The target was a VRR-NUC domain-containing protein, possibly represented here by a single domain. The site combined an exposed β-strand with a neighbouring hydrophobic surface bordered by helices and loops, and the binder was a 94-residue minibinder. All structures and binding outcomes below were computed, not measured.

Target sequence: MTIKDKGDYLEYYEPDPSDTRKEESHQVDGVTFLRVHHEDLLFWHTVNEGKKHIHSALLDDQAGLLKGVSDYVFLIGLSRPGCKYPFGAIEMKRVNKSGKGKASPVSKEQREFLRKVRERGGFAAVTYGVNQFEIAVADMLANSTNS

Starting binder sequence: DDDDDDDDSNILAIIDFFFEILRHFFRFDHGHHHFGGDDDDARLYRRLQRRLRRIRHSKNPARDLARFLRLLARALRRRGIHVEIYNVPFRRVR

Initially, the binder's first and third helices covered target Trp44, Leu75 and Leu78, while its strand paired with target Phe43 and His45. Each mutant carried edits to the template, the best binder up to that point, and was compared with it.

## Mutant 1

The histidine 24 to phenylalanine, phenylalanine 35 to leucine mutant kept about the same predicted affinity. His24 had only brushed the target, whereas the more hydrophobic Phe24 lay against target Val69, Glu112 and Phe113. Leu35 made only glancing contact. The added packing brought no evident benefit, and the template stood.

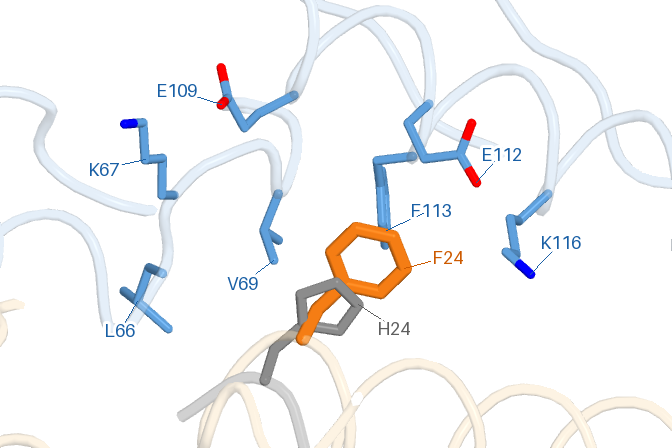
Histidine 24 to phenylalanine near target Val69, Glu112 and Phe113, with the old side chain gray, the new one orange and target residues blue. Dashes in these pictures mark polar contacts in a single prediction; the text goes by what most predictions agree on, which may be fewer bonds.

## Mutant 2

Consider phenylalanine 28 to leucine, leucine 65 to lysine and proline 89 to asparagine. Predicted affinity fell sharply, and the binder could not be placed reliably. Leu65 and Pro89 had rested on target Leu78 and Leu42, respectively, whereas Phe28 had no stable partner. Polar replacements probably suited those leucines poorly.

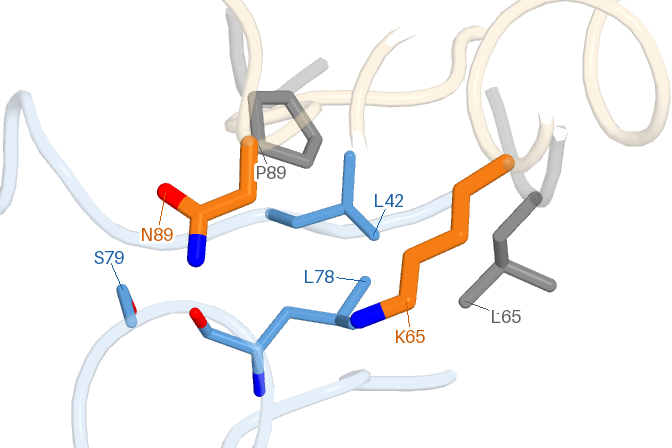
Leucine 65 to lysine and proline 89 to asparagine, overlaid on the earlier pose beside target Leu42 and Leu78.

## Mutant 3

Changing alanine 13 to lysine, histidine 34 to serine and leucine 72 to lysine weakened predicted binding and left the pose uncertain. Ala13 had met target Pro86 and Leu72 target Trp44, while His34 made no lasting contact. Either lysine may have forced charge into a nonpolar junction.

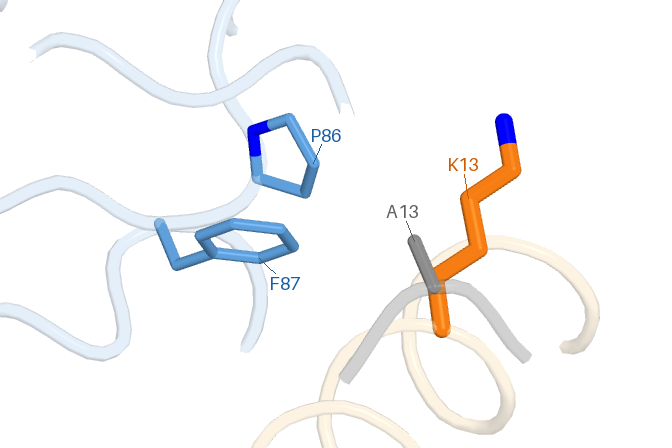
Alanine 13 to lysine beside target Pro86 and Phe87.

## Mutant 4

The histidine 24 to phenylalanine, phenylalanine 28 to valine mutant retained its computed affinity. Phe24 this time leaned on target Phe113 and Lys116, and position 28 stayed clear of the interface. Again, fuller contact at position 24 came with no apparent gain.

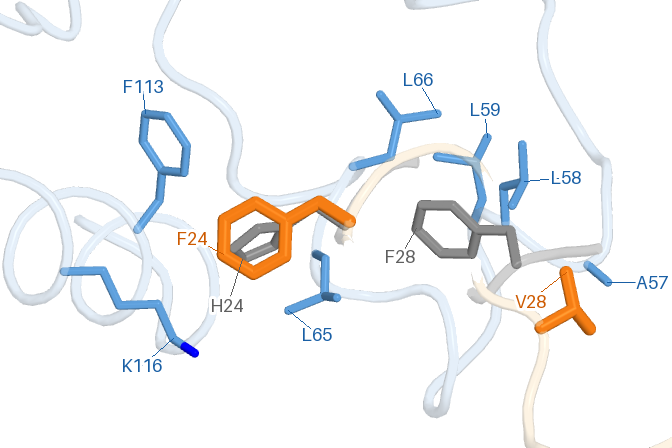
Histidine 24 to phenylalanine and phenylalanine 28 to valine, with target Leu65, Leu66, Phe113 and Lys116.

## Mutant 5

With phenylalanine 28 to valine and histidine 82 to lysine, modelled affinity was essentially unchanged. Lys82 preserved the backbone hydrogen bond to target Val47 and also packed against it, while Val28 found no partner. A bond between backbones can survive a change of side chain, which may explain the tolerance.

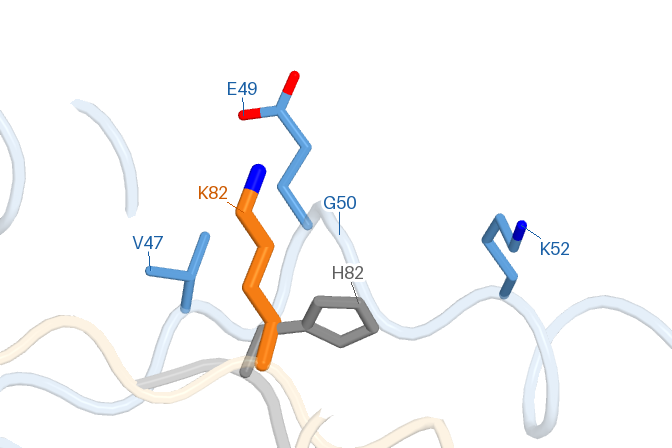
Histidine 82 to lysine near target Val47 and Lys52.

## Mutant 6

Isoleucine 14 to leucine with phenylalanine 17 to leucine left the binder about equally potent in predicted binding. Phe17 had reached target Val73, Leu75, Phe87, Phe113 and Val117, but Leu17 retained only Phe87. Leu14 added Phe87 to its contacts with target Leu75 and Leu78, and binder His24 hydrogen-bonded to target Lys116, perhaps compensating. The starting design remained the template.

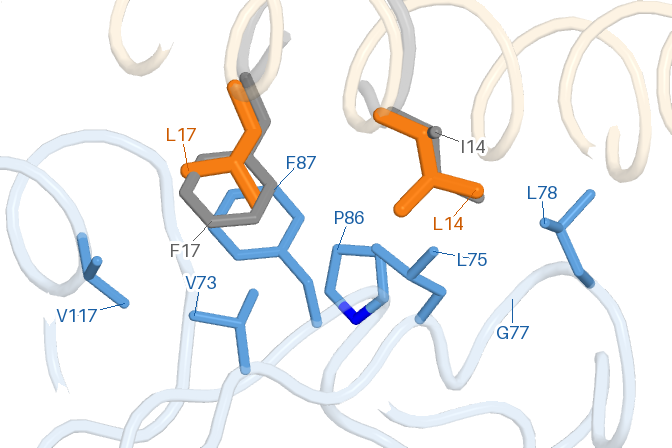
Isoleucine 14 and phenylalanine 17, each to leucine, among target Val73, Leu75, Leu78 and Phe87.

## Mutant 7

The phenylalanine 25 to alanine, aspartate 41 to glutamate, leucine 72 to phenylalanine mutant gained predicted affinity. Ala25 gave up packing on target Val69, and Glu41 merely grazed target Asp61. Phe72, like the leucine before it, lay on target Trp44, where an aromatic ring plausibly fitted better, although no edit was isolated. This mutant became the template.

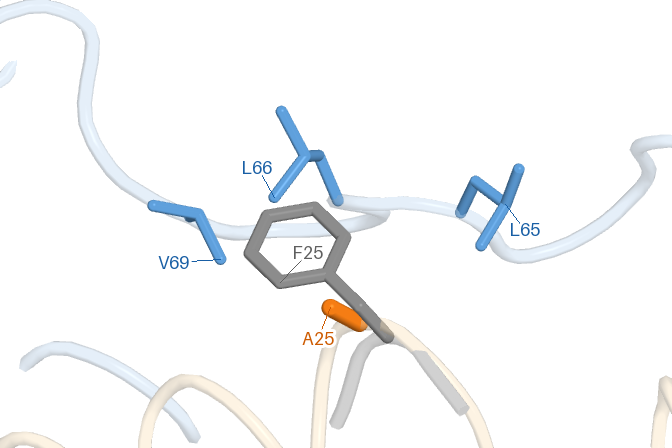
Phenylalanine 25 to alanine near target Leu65, Leu66 and Val69.

## Mutant 8

Consider aspartate 16 to alanine, phenylalanine 28 to leucine and glutamate 41 to arginine. Expected affinity was neither appreciably raised nor lowered. Arg41 hydrogen-bonded to the backbone of target Asp61 and packed on target Leu65, while positions 16 and 28 stayed marginal. Such peripheral contacts may have added little because they competed with water.

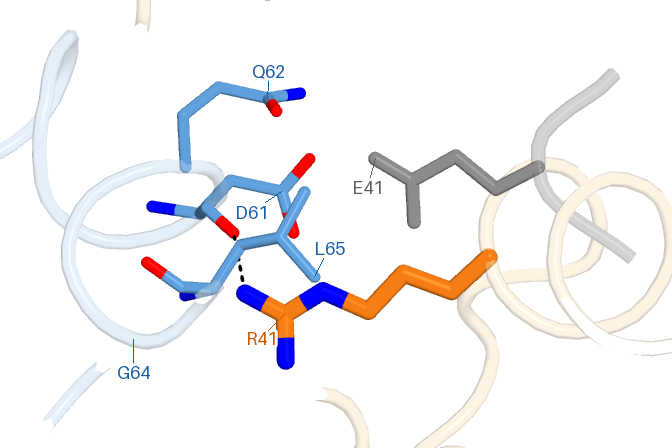
Glutamate 41 to arginine beside target Asp61 and Leu65.

## Mutant 9

Phenylalanine 18 to methionine, isoleucine 81 to tyrosine and tyrosine 86 to glutamine rendered the binder less potent in predicted binding. Gln86 stayed paired with target Phe43 but lost the tyrosine's packing on target Val31 and Arg35. Tyr81 lost target Leu66, whereas Met18 kept target Trp44 and added Leu75. Removing the broad ring at position 86 was one plausible cause.

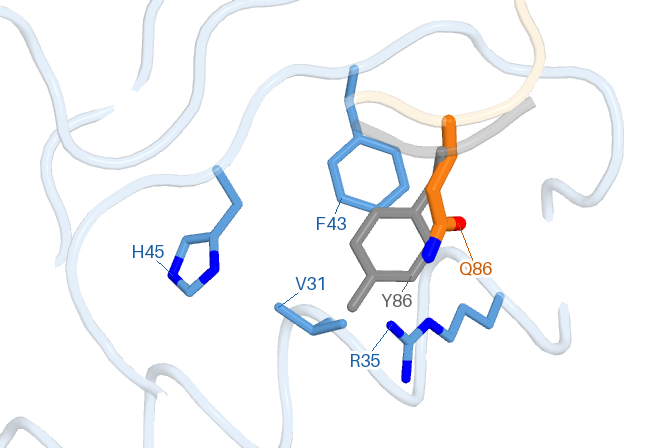
Tyrosine 86 to glutamine with target Val31, Arg35 and Phe43.

## Mutant 10

The isoleucine 11 to tyrosine, isoleucine 81 to serine, histidine 82 to glutamine mutant lost computed affinity. Tyr11 still touched target Leu78, and position 82 exchanged target Lys52 for packing and a backbone bond with Val47. Small, polar Ser81 largely abandoned target Leu65 and Leu66, and that lost hydrophobic cover may have outweighed the gains.

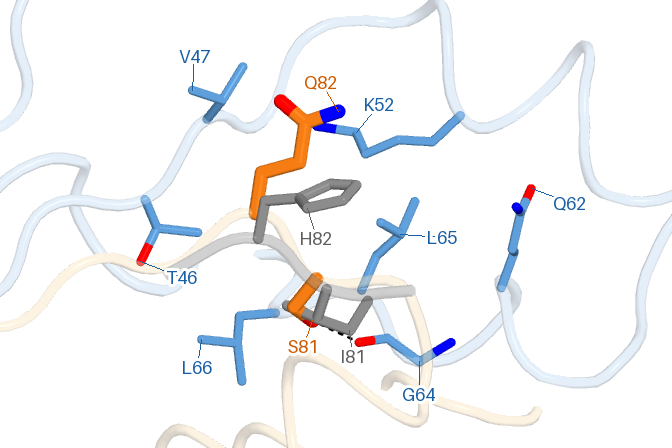
Isoleucine 81 to serine and histidine 82 to glutamine near target Val47, Lys52, Leu65 and Leu66.

## Mutant 11

With phenylalanine 18 to leucine and valine 83 to isoleucine, predicted affinity rose. Both positions remained on target Trp44, and the longer Ile83 also reached target Thr46. Binder Asn87 gained a hydrogen bond to the backbone of target His38. Isoleucine retains valine's strand-favoring branch and may have filled the space better, though Leu18 could also have contributed. This mutant became the template.

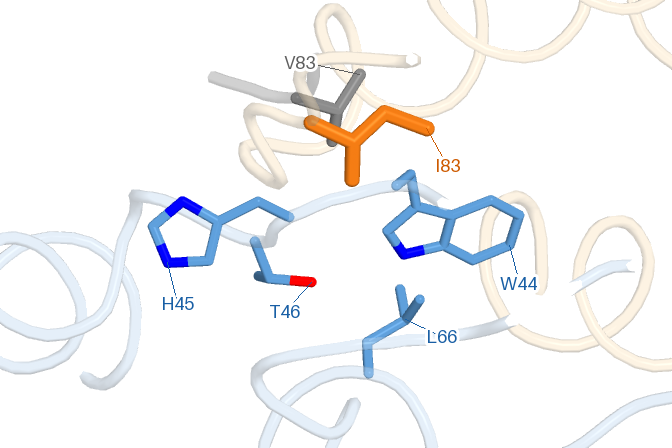
Valine 83 to isoleucine beside target Trp44 and Thr46.

## Mutant 12

Isoleucine 83 to asparagine with tyrosine 86 to methionine made the binder far less potent in modelled binding. Asn83 hydrogen-bonded to target Trp44 but lost Thr46, and Met86 lost target Val31. The pose moved, and binder Leu18 left the tryptophan. A new polar bond apparently could not replace the lost nonpolar packing.

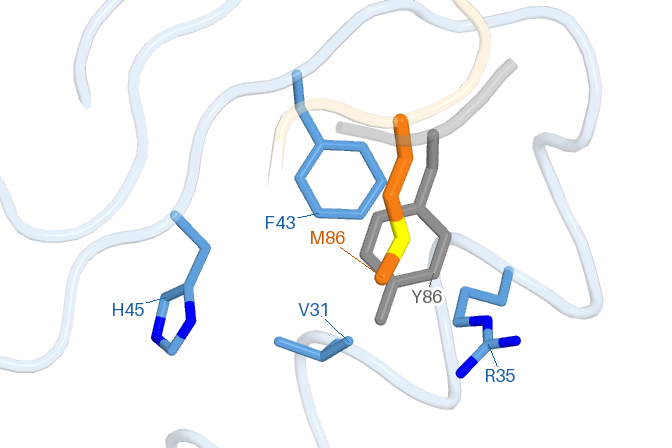
Tyrosine 86 to methionine with target Val31, Arg35 and Phe43.

## Mutant 13

The arginine 27 to isoleucine, isoleucine 83 to tyrosine, asparagine 87 to threonine mutant lost much of its predicted affinity and had no dependable pose. Arg27 had lacked a stable contact, but Asn87 had hydrogen-bonded to the backbone of target His38, Glu39 and Leu41. Threonine may have been too short for that role, or Tyr83 too bulky beside target Trp44.

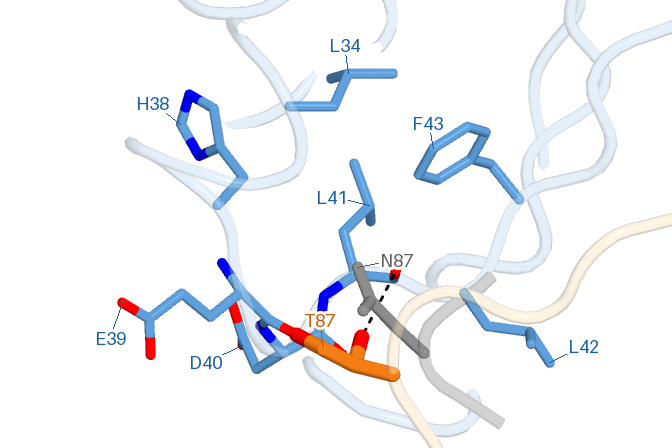
Asparagine 87 to threonine beside target His38, Glu39 and Leu41.

## Mutant 14

Consider phenylalanine 17 to histidine, leucine 18 to tyrosine and glutamate 20 to aspartate. Computed affinity was greatly lowered, and the binder shifted. His17 left the hydrophobic pocket to hydrogen-bond with target Arg120, while Tyr18 spread onto target Val73, Leu75 and Phe113. The shorter Asp20 lost the salt bridges to target Lys116 and Arg120. Together these changes probably unseated the first helix.

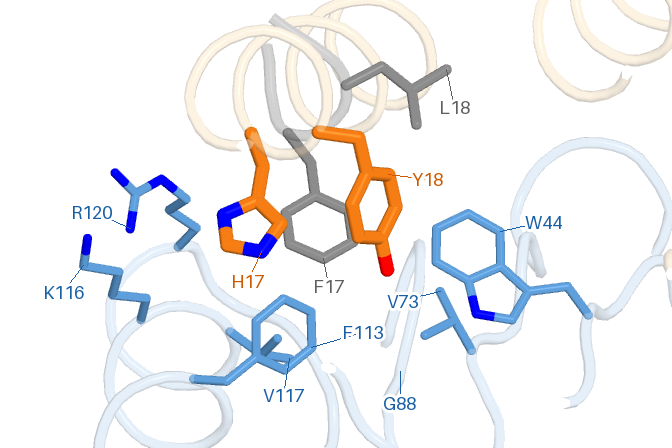
Phenylalanine 17 to histidine and leucine 18 to tyrosine among target Trp44, Val73, Phe113 and Arg120.

## Mutant 15

Isoleucine 14 to leucine, phenylalanine 17 to glycine and leucine 18 to tryptophan weakened predicted binding severely. In the altered pose, positions 14 and 17 lost their target contacts, and Trp18 only skimmed target Leu75. Since Leu14 had been tolerated in mutant 6, the likelier causes were glycine, which fills no pocket and destabilizes helices, or the bulky tryptophan.

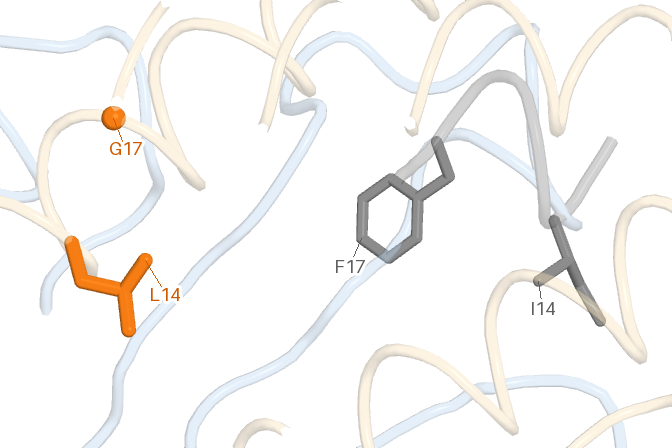
Isoleucine 14 to leucine and phenylalanine 17 to glycine, with the old binder overlaid on the new pose and no target residue close enough to draw.

## Mutant 16

The glutamate 20 to phenylalanine, phenylalanine 72 to tryptophan mutant lost predicted affinity. Phe20 packed on target Phe113, Lys116 and Arg120 but could not form salt bridges, and Trp72 scarcely reached target Trp44. Either the lost charge pairing or a poorly fitting larger ring could have been responsible.

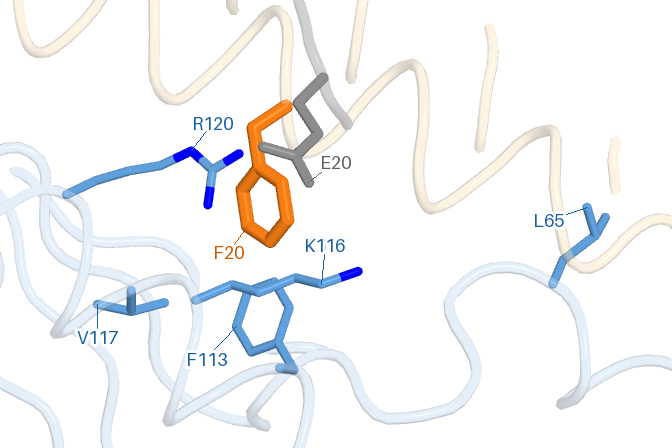
Glutamate 20 to phenylalanine beside target Phe113, Lys116 and Arg120.

## What the predictions favored

The best design was mutant 11, predicted to bind far better than the start, with a confidently modelled interface. It carried phenylalanine 18 to leucine, phenylalanine 25 to alanine, aspartate 41 to glutamate, leucine 72 to phenylalanine and valine 83 to isoleucine.

Final binder sequence: DDDDDDDDSNILAIIDFLFEILRHAFRFDHGHHHFGGDDDEARLYRRLQRRLRRIRHSKNPARDLARFLRLFARALRRRGIHIEIYNVPFRRVR

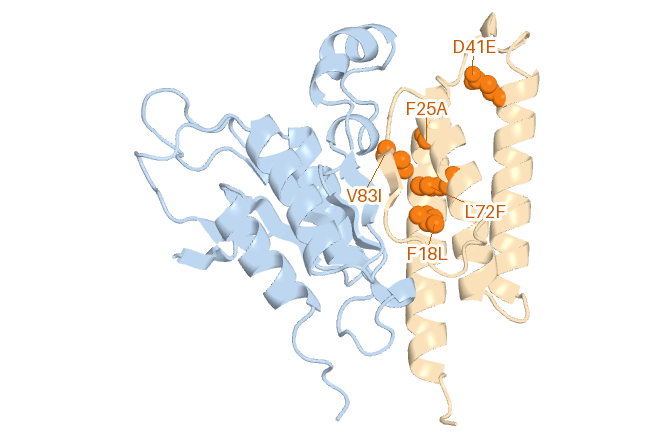
The final complex, with the target pale blue, the binder pale orange and side chains differing from the start as orange spheres.

Because edits came in groups, preferences at single positions remained inferences. The predictions favored a close-fitting hydrophobic cluster around target Trp44, including binder Leu18, Phe72 and Ile83. They favored nonpolar residues at binder positions 13, 14 and 17 against the surface around target Pro86 and Phe87, and binder Leu65, Ile81 and Pro89 against target Leu78, Leu66 and Leu42, respectively. Along the paired strand, binder Tyr86 covered target Val31 and Arg35, and binder Asn87 engaged the adjacent loop's backbone. Binder Glu20 supplied a negative charge that reached target Lys116 and Arg120.

Extra contacts at binder positions 24 and 41 brought no predicted advantage. The predictions disfavored charged or polar residues at the hydrophobic contacts, glycine at position 17, loss of Glu20, Tyr86 or Asn87, and oversized rings crowding target Trp44.